Target (a reverse transcriptase zinc-binding domain-containing protein from Gymnopus androsaceus JB14): MGKRQTSLIVQLRSGHISLNLHLHRIHKSDTPHCPHCSLQGRRIPESVKHFILECPAYNVERFWLRGKVGRDANSLKALLAKEKMMKALVAYVDRTKRLRNIFGDAPPN

Starting minibinder, 75 residues: QSRMMRKMYKLMKRKMREEPGEDIDLDDEEFGDDEEDVEAFLKKYAYKYPKYFNKYQNKLFDKVDRKRARRRARQ

Predicted starting complex, target first:
Amino acid sequence: MGKRQTSLIVQLRSGHISLNLHLHRIHKSDTPHCPHCSLQGRRIPESVKHFILECPAYNVERFWLRGKVGRDANSLKALLAKEKMMKALVAYVDRTKRLRNIFGDAPPN
Amino acid sequence: QSRMMRKMYKLMKRKMREEPGEDIDLDDEEFGDDEEDVEAFLKKYAYKYPKYFNKYQNKLFDKVDRKRARRRARQ
Repeated sequence: MGKRQTSLIVQLRSGHISLNLHLHRIHKSDTPHCPHCSLQGRRIPESVKHFILECPAYNVERFWLRGKVGRDANSLKALLAKEKMMKALVAYVDRTKRLRNIFGDAPPN
Repeated sequence: QSRMMRKMYKLMKRKMREEPGEDIDLDDEEFGDDEEDVEAFLKKYAYKYPKYFNKYQNKLFDKVDRKRARRRARQ
């Protein structure tokens, strides 16, 4: 993996990544909540766990990830520990377009 | 990987038509079998009906997991 992809993994492990839970903690966002769930009237914190394992806005991307890594797609520990899984996780993040302003992709809607 | 998406597409189309649940509304849109239509269908209904998407996803991958376990037992 390149340096940018390794930096993404480190940020995901720490939770110090440009998701609203972290941004709110450092006073860069007025809300800690997931923007997609908020559009549906649900107040769910945008944590790393929510972004990778739970958010329904990314169900297709998560389906793709499950096809790549099997049951380990349900475990943040596994996704962040094994090199094969980390490569697939980086691709998942790219497919979501959520963090594209950091990694060169356009933001999701 | 597109093979799994096609399997999921066909499974969801069949199950959502056969299960006239109170909350499922399939629009009049026609989705064909090309990759653009498969992806558009999955993106729309995975977001619109996430509980049904997760239900059918788990059914599909449970079959895949059983097949992998059977192959490993033979080796």

The site was a helical stretch of the target from N59 to R71, plus loop residues P56 and A57. Binder M4, M5 and M8 in helix 1 and F53, Q57, L60 and F61 in helix 3 gathered around target F63. Binder helix 2 lay by the loop, and binder D65 paired with target R71. All structures and binding outcomes here were computed rather than measured.

With Y47->R and F61->Y installed, the first design was predicted to be about as good a binder as the start. In helix 2, Y47 had rested on target A57, whereas arginine found no lasting partner. In helix 3, Y61 kept the phenylalanine's packing and added hydrogen bonds to the backbone of target F63 and G67. Gains and losses may have cancelled, and the start remained the running best.

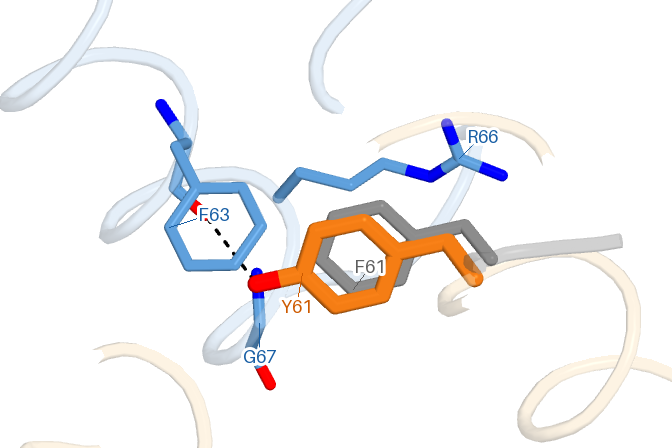
F61->Y by target F63, R66 and G67, with the old side chain gray, the new one orange and target residues blue. The close-ups each come from a single predicted structure, whose polar contacts are dashed; the text goes by what most predictions agree on, which may be fewer bonds.

When P50->S was tested, it came out ahead in the predictions and became the running best. Both residues, early in helix 3, sat against target P56. Elsewhere, binder M5 reached target V60 and binder D65 paired with target R66, while a few contacts dropped out. Serine frees the backbone from proline's ring, which may have let the helices settle differently.

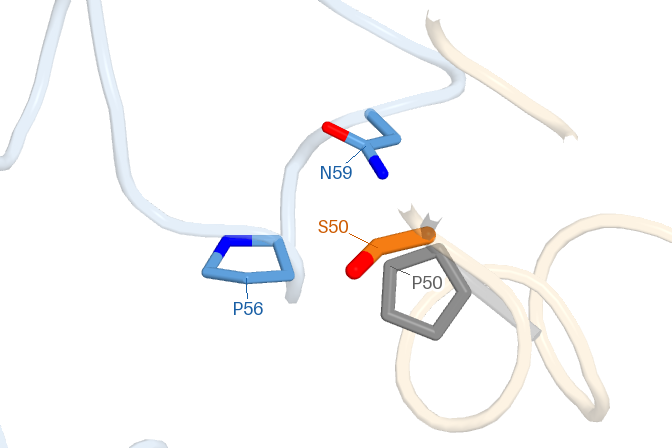
P50->S near target P56 and N59.

Due to A46->G and Q57->A, the modelled interaction was reinforced, and both were carried forward. A46 in helix 2 had only grazed the target, but glycine made a backbone hydrogen bond to target N59. Alanine at 57 kept the glutamine's contact with target F63. Binder S50 and Y47 also gained hydrogen bonds, to target N59 and the H36 backbone respectively. Smaller side chains probably allowed a closer fit, though neither mutation could be credited alone.

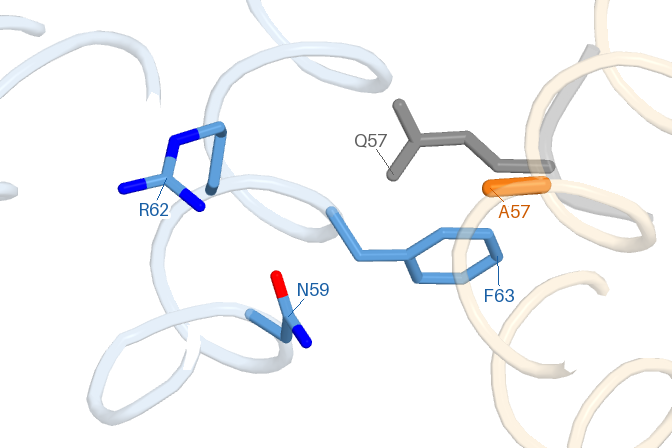
Q57->A by target N59, R62 and F63.

Under A57->D, predicted affinity fell sharply. The aspartate still touched target F63 and added a salt bridge to target R66, but the new S50 and Y47 hydrogen bonds disappeared, as did binder K43's packing on target V60. A carboxylate is costly to strip of water beside an aromatic ring, and the salt bridge apparently did not repay that.

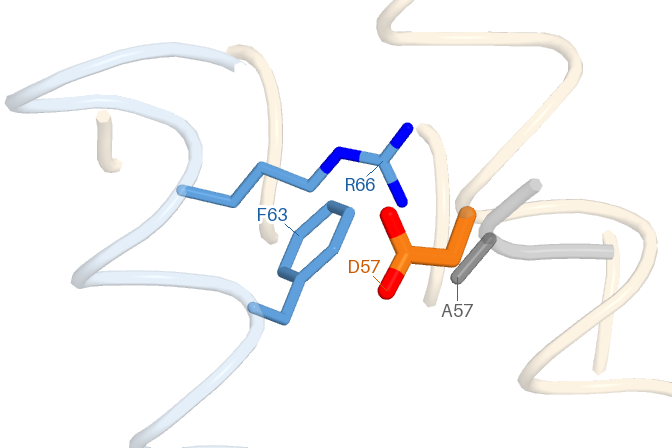
A57->D beside target F63 and R66.

With Y47->M installed, the binder was expected to be roughly equivalent, so tyrosine stayed. Methionine covered the same target residues, H36, Q40, P56 and A57, without the hydrogen bonds to H36 and Q40. That suggested packing was this position's main job.

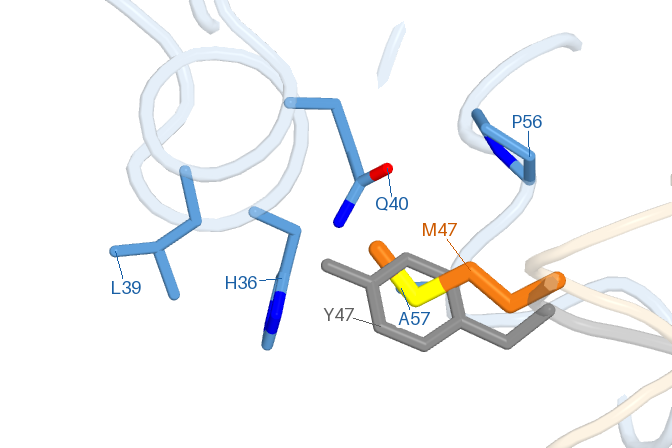
Y47->M among target H36, L39, Q40, P56 and A57.

Tested together, L42->K and K43->S were computed to land far behind the running best. In helix 2, L42 had just brushed target V60, while K43 lay across V60 and formed a salt bridge with target E61. The variant could not be placed reliably on the target, so its contacts were unknown. Losing a lysine that suited both a greasy and an acidic neighbor was a plausible cause, but position 42 could also have been responsible.

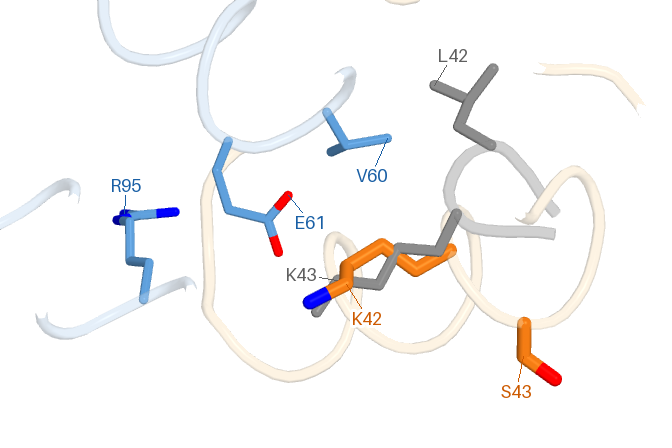
L42->K and K43->S laid onto the earlier design's pose, near target V60, E61 and R95.

With F61->Y on its own, the predicted interaction was essentially undisturbed, and the mutation was not kept. Tyrosine again packed on target F63, R66 and G67 and hydrogen-bonded to the F63 and G67 backbone. Those bonds may merely have replaced ones made with water.

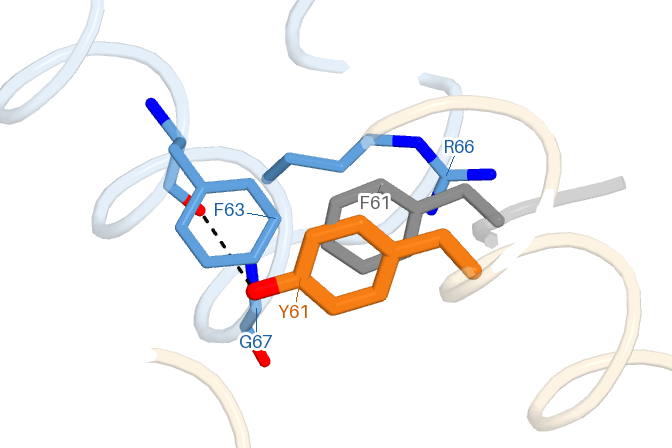
F61->Y against target F63, R66 and G67.

Under M5->Y, modelled affinity held about steady, and methionine stayed. This helix 1 residue had touched target V60 and F63, while tyrosine reached only F63. Binder K43 traded its V60 packing for a hydrogen bond to the target A57 backbone. The ring offered no evident advantage over a flexible chain.

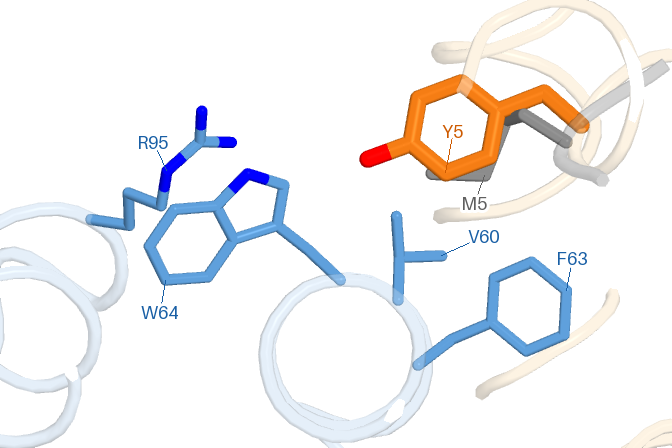
M5->Y near target V60, F63, W64 and R95.

With N54->R and L60->Y installed in helix 3, the design was predicted to be a much poorer binder. Like the asparagine, R54 scarcely reached the target, and Y60 sat on target F63 as leucine had. The contacts did not explain the drop.

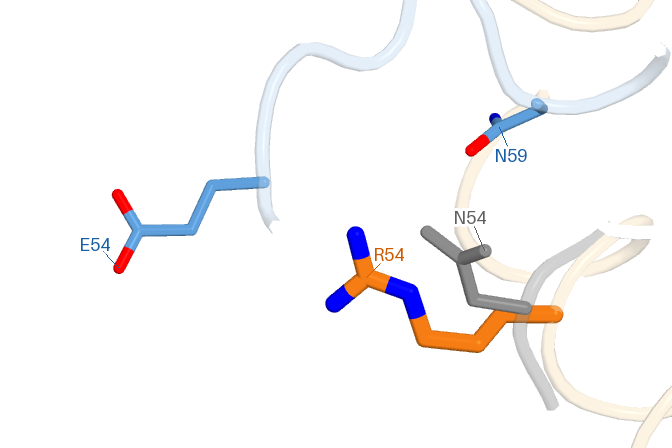
N54->R near target E54 and N59.

When F61->W was tested, it came out ahead computationally and became the running best. Tryptophan lay on the same target residues, F63, R66 and G67. Binder M5 gained target W64, and binder D62 formed a salt bridge with target R71. Glycine leaves an open patch on a helix, and the broad indole probably covered it more fully than the single ring of phenylalanine or tyrosine.

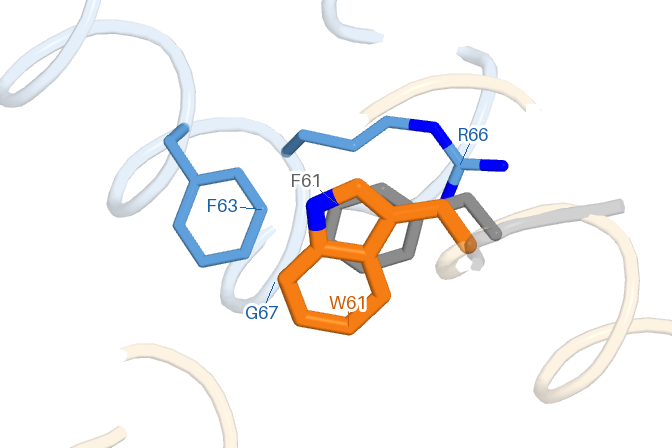
F61->W over target F63, R66 and G67.

Due to G46->L, the predicted interaction was badly undermined. Leucine packed on target A57, but the backbone hydrogen bond to target N59 was gone, as was binder Y47's bond to target H36. A bulky side chain here likely held helix 2 away from N59.

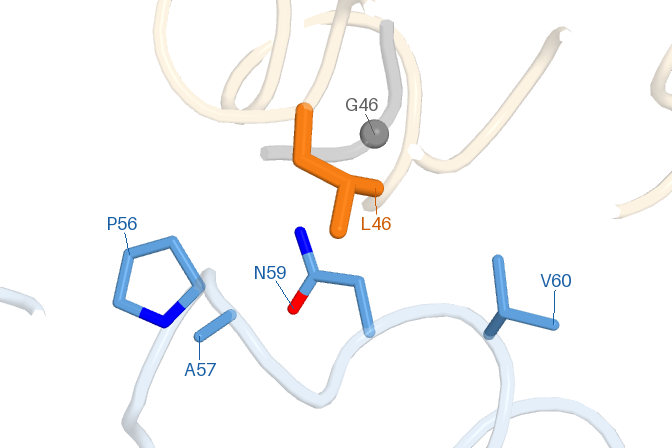
G46->L by target P56, A57, N59 and V60.

Under L42->R, computed affinity dropped steeply. Arginine did much more than leucine had, packing on target V60, bonding to the target A57 backbone and pairing with target E61. However, binder K43 lost its own E61 salt bridge, and binder M5 and Y47 lost their contact with target W64 and bond to target H36, respectively. The arginine seemed to compete with an arrangement that already fitted.

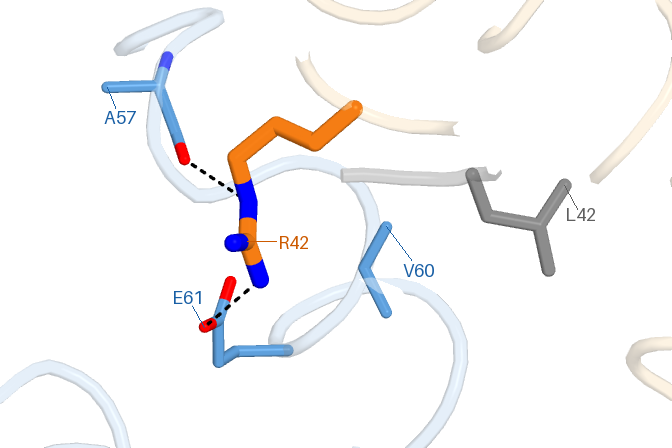
L42->R beside target A57, V60 and E61.

With L42->M and F53->L installed, the binder was again expected to be far inferior. Methionine reached target V60, but position 53 in helix 3, which had spanned target N59, V60 and F63, kept only N59. Binder L60 also came off target F63, and binder S50 lost its hydrogen bond. Removing the ring probably hollowed out the hydrophobic core of the interface, though that mutation was never isolated.

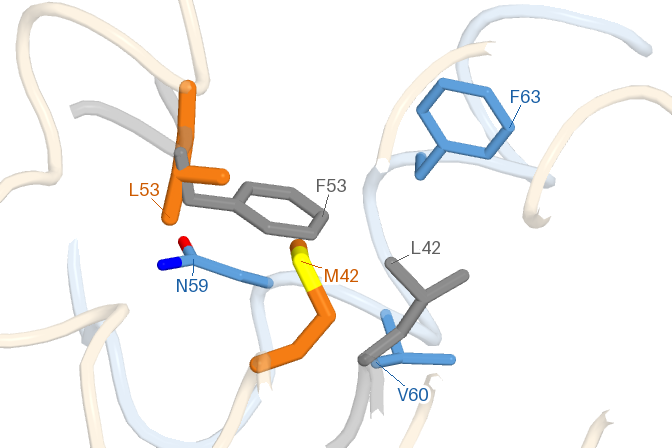
F53->L and L42->M around target N59, V60 and F63.

Tested as a pair, A57->E and W61->F fell behind the running best in the predictions. Glutamate touched target F63 and paired with target R66, and binder S50 lost its bond to target N59, all as with aspartate. Phenylalanine kept the same neighbors, but the M5 and D62 contacts that had arrived with tryptophan vanished. Both mutations may have contributed.

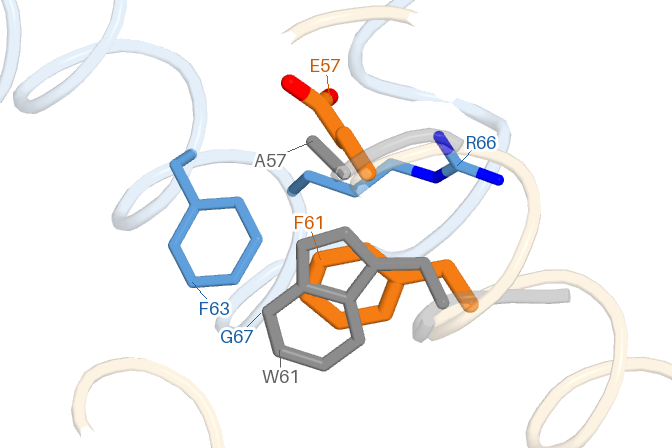
W61->F and A57->E by target F63, R66 and G67.

Due to D65->A, the modelled interaction was weakened. This helix 3 aspartate had formed salt bridges with target R66 and R71, and alanine made no consistent contact. An acid apparently paid off here, between arginines and away from the hydrophobic center.

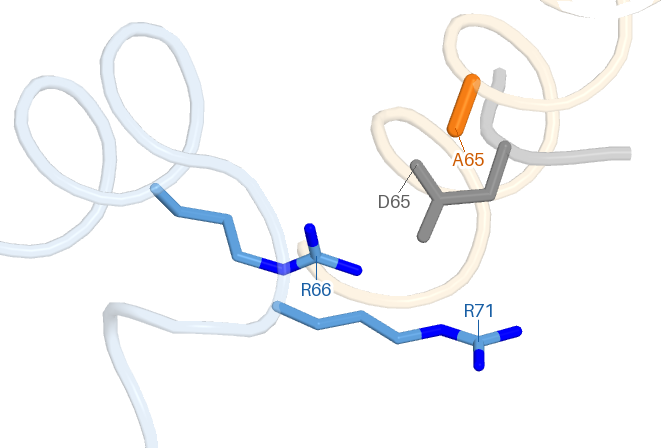
D65->A near target R66 and R71.

Under L42->Y, predicted affinity went down. Tyrosine packed on target V60, but binder M5, K43 and Y47 lost the same contacts as with arginine. Pushing position 42 further into the interface again seemed to unsettle its neighbors.

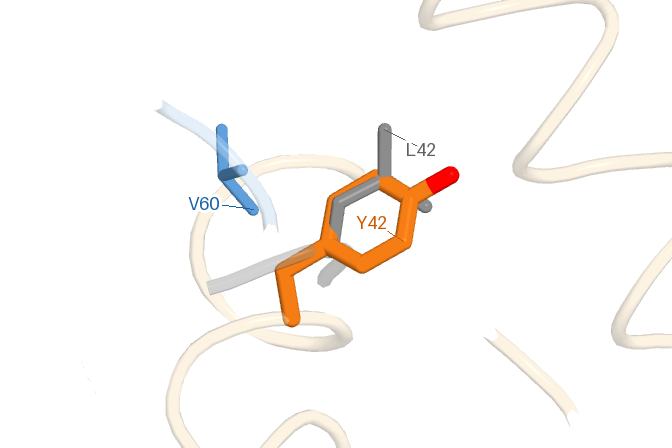
L42->Y next to target V60.

The overall best carried A46->G, P50->S, Q57->A and F61->W. It was predicted to bind far better than the start, with a confidently modelled interface.

Final sequence: QSRMMRKMYKLMKRKMREEPGEDIDLDDEEFGDDEEDVEAFLKKYGYKYSKYFNKYANKLWDKVDRKRARRRARQ

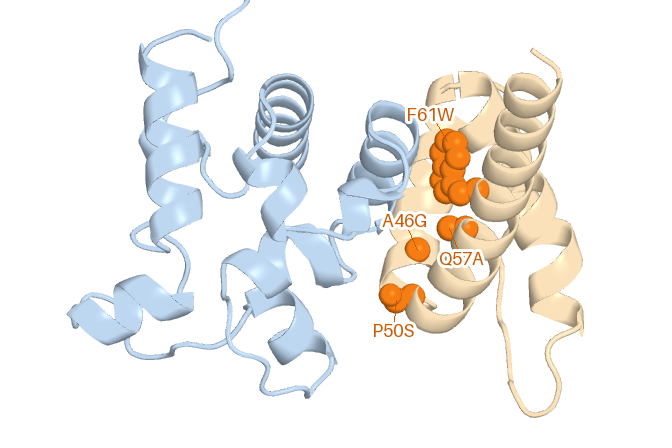
The final complex, with the target pale blue, the binder pale orange and side chains that differ from the start as orange spheres.

Overall, the predictions favored a hydrophobic collar around target F63, made of binder M4, M5, M8, F53, A57, L60 and W61, with tryptophan the best ring tried over target G67. They favored small residues at binder 46 and 50, where glycine and serine hydrogen-bonded to target N59, and tyrosine or methionine at 47 to cover target H36, Q40, P56 and A57. Charge fitted at the edges, with binder K43 facing target E61 and binder D62 and D65 facing the target arginines. They disfavored an acid at binder 57, bulk at 46, loss of the acid at 65 and every replacement tried for L42, even when these added contacts. Designs that replaced K43, F53, or N54 and L60 also fared poorly in the predictions, although only paired mutations tested those positions.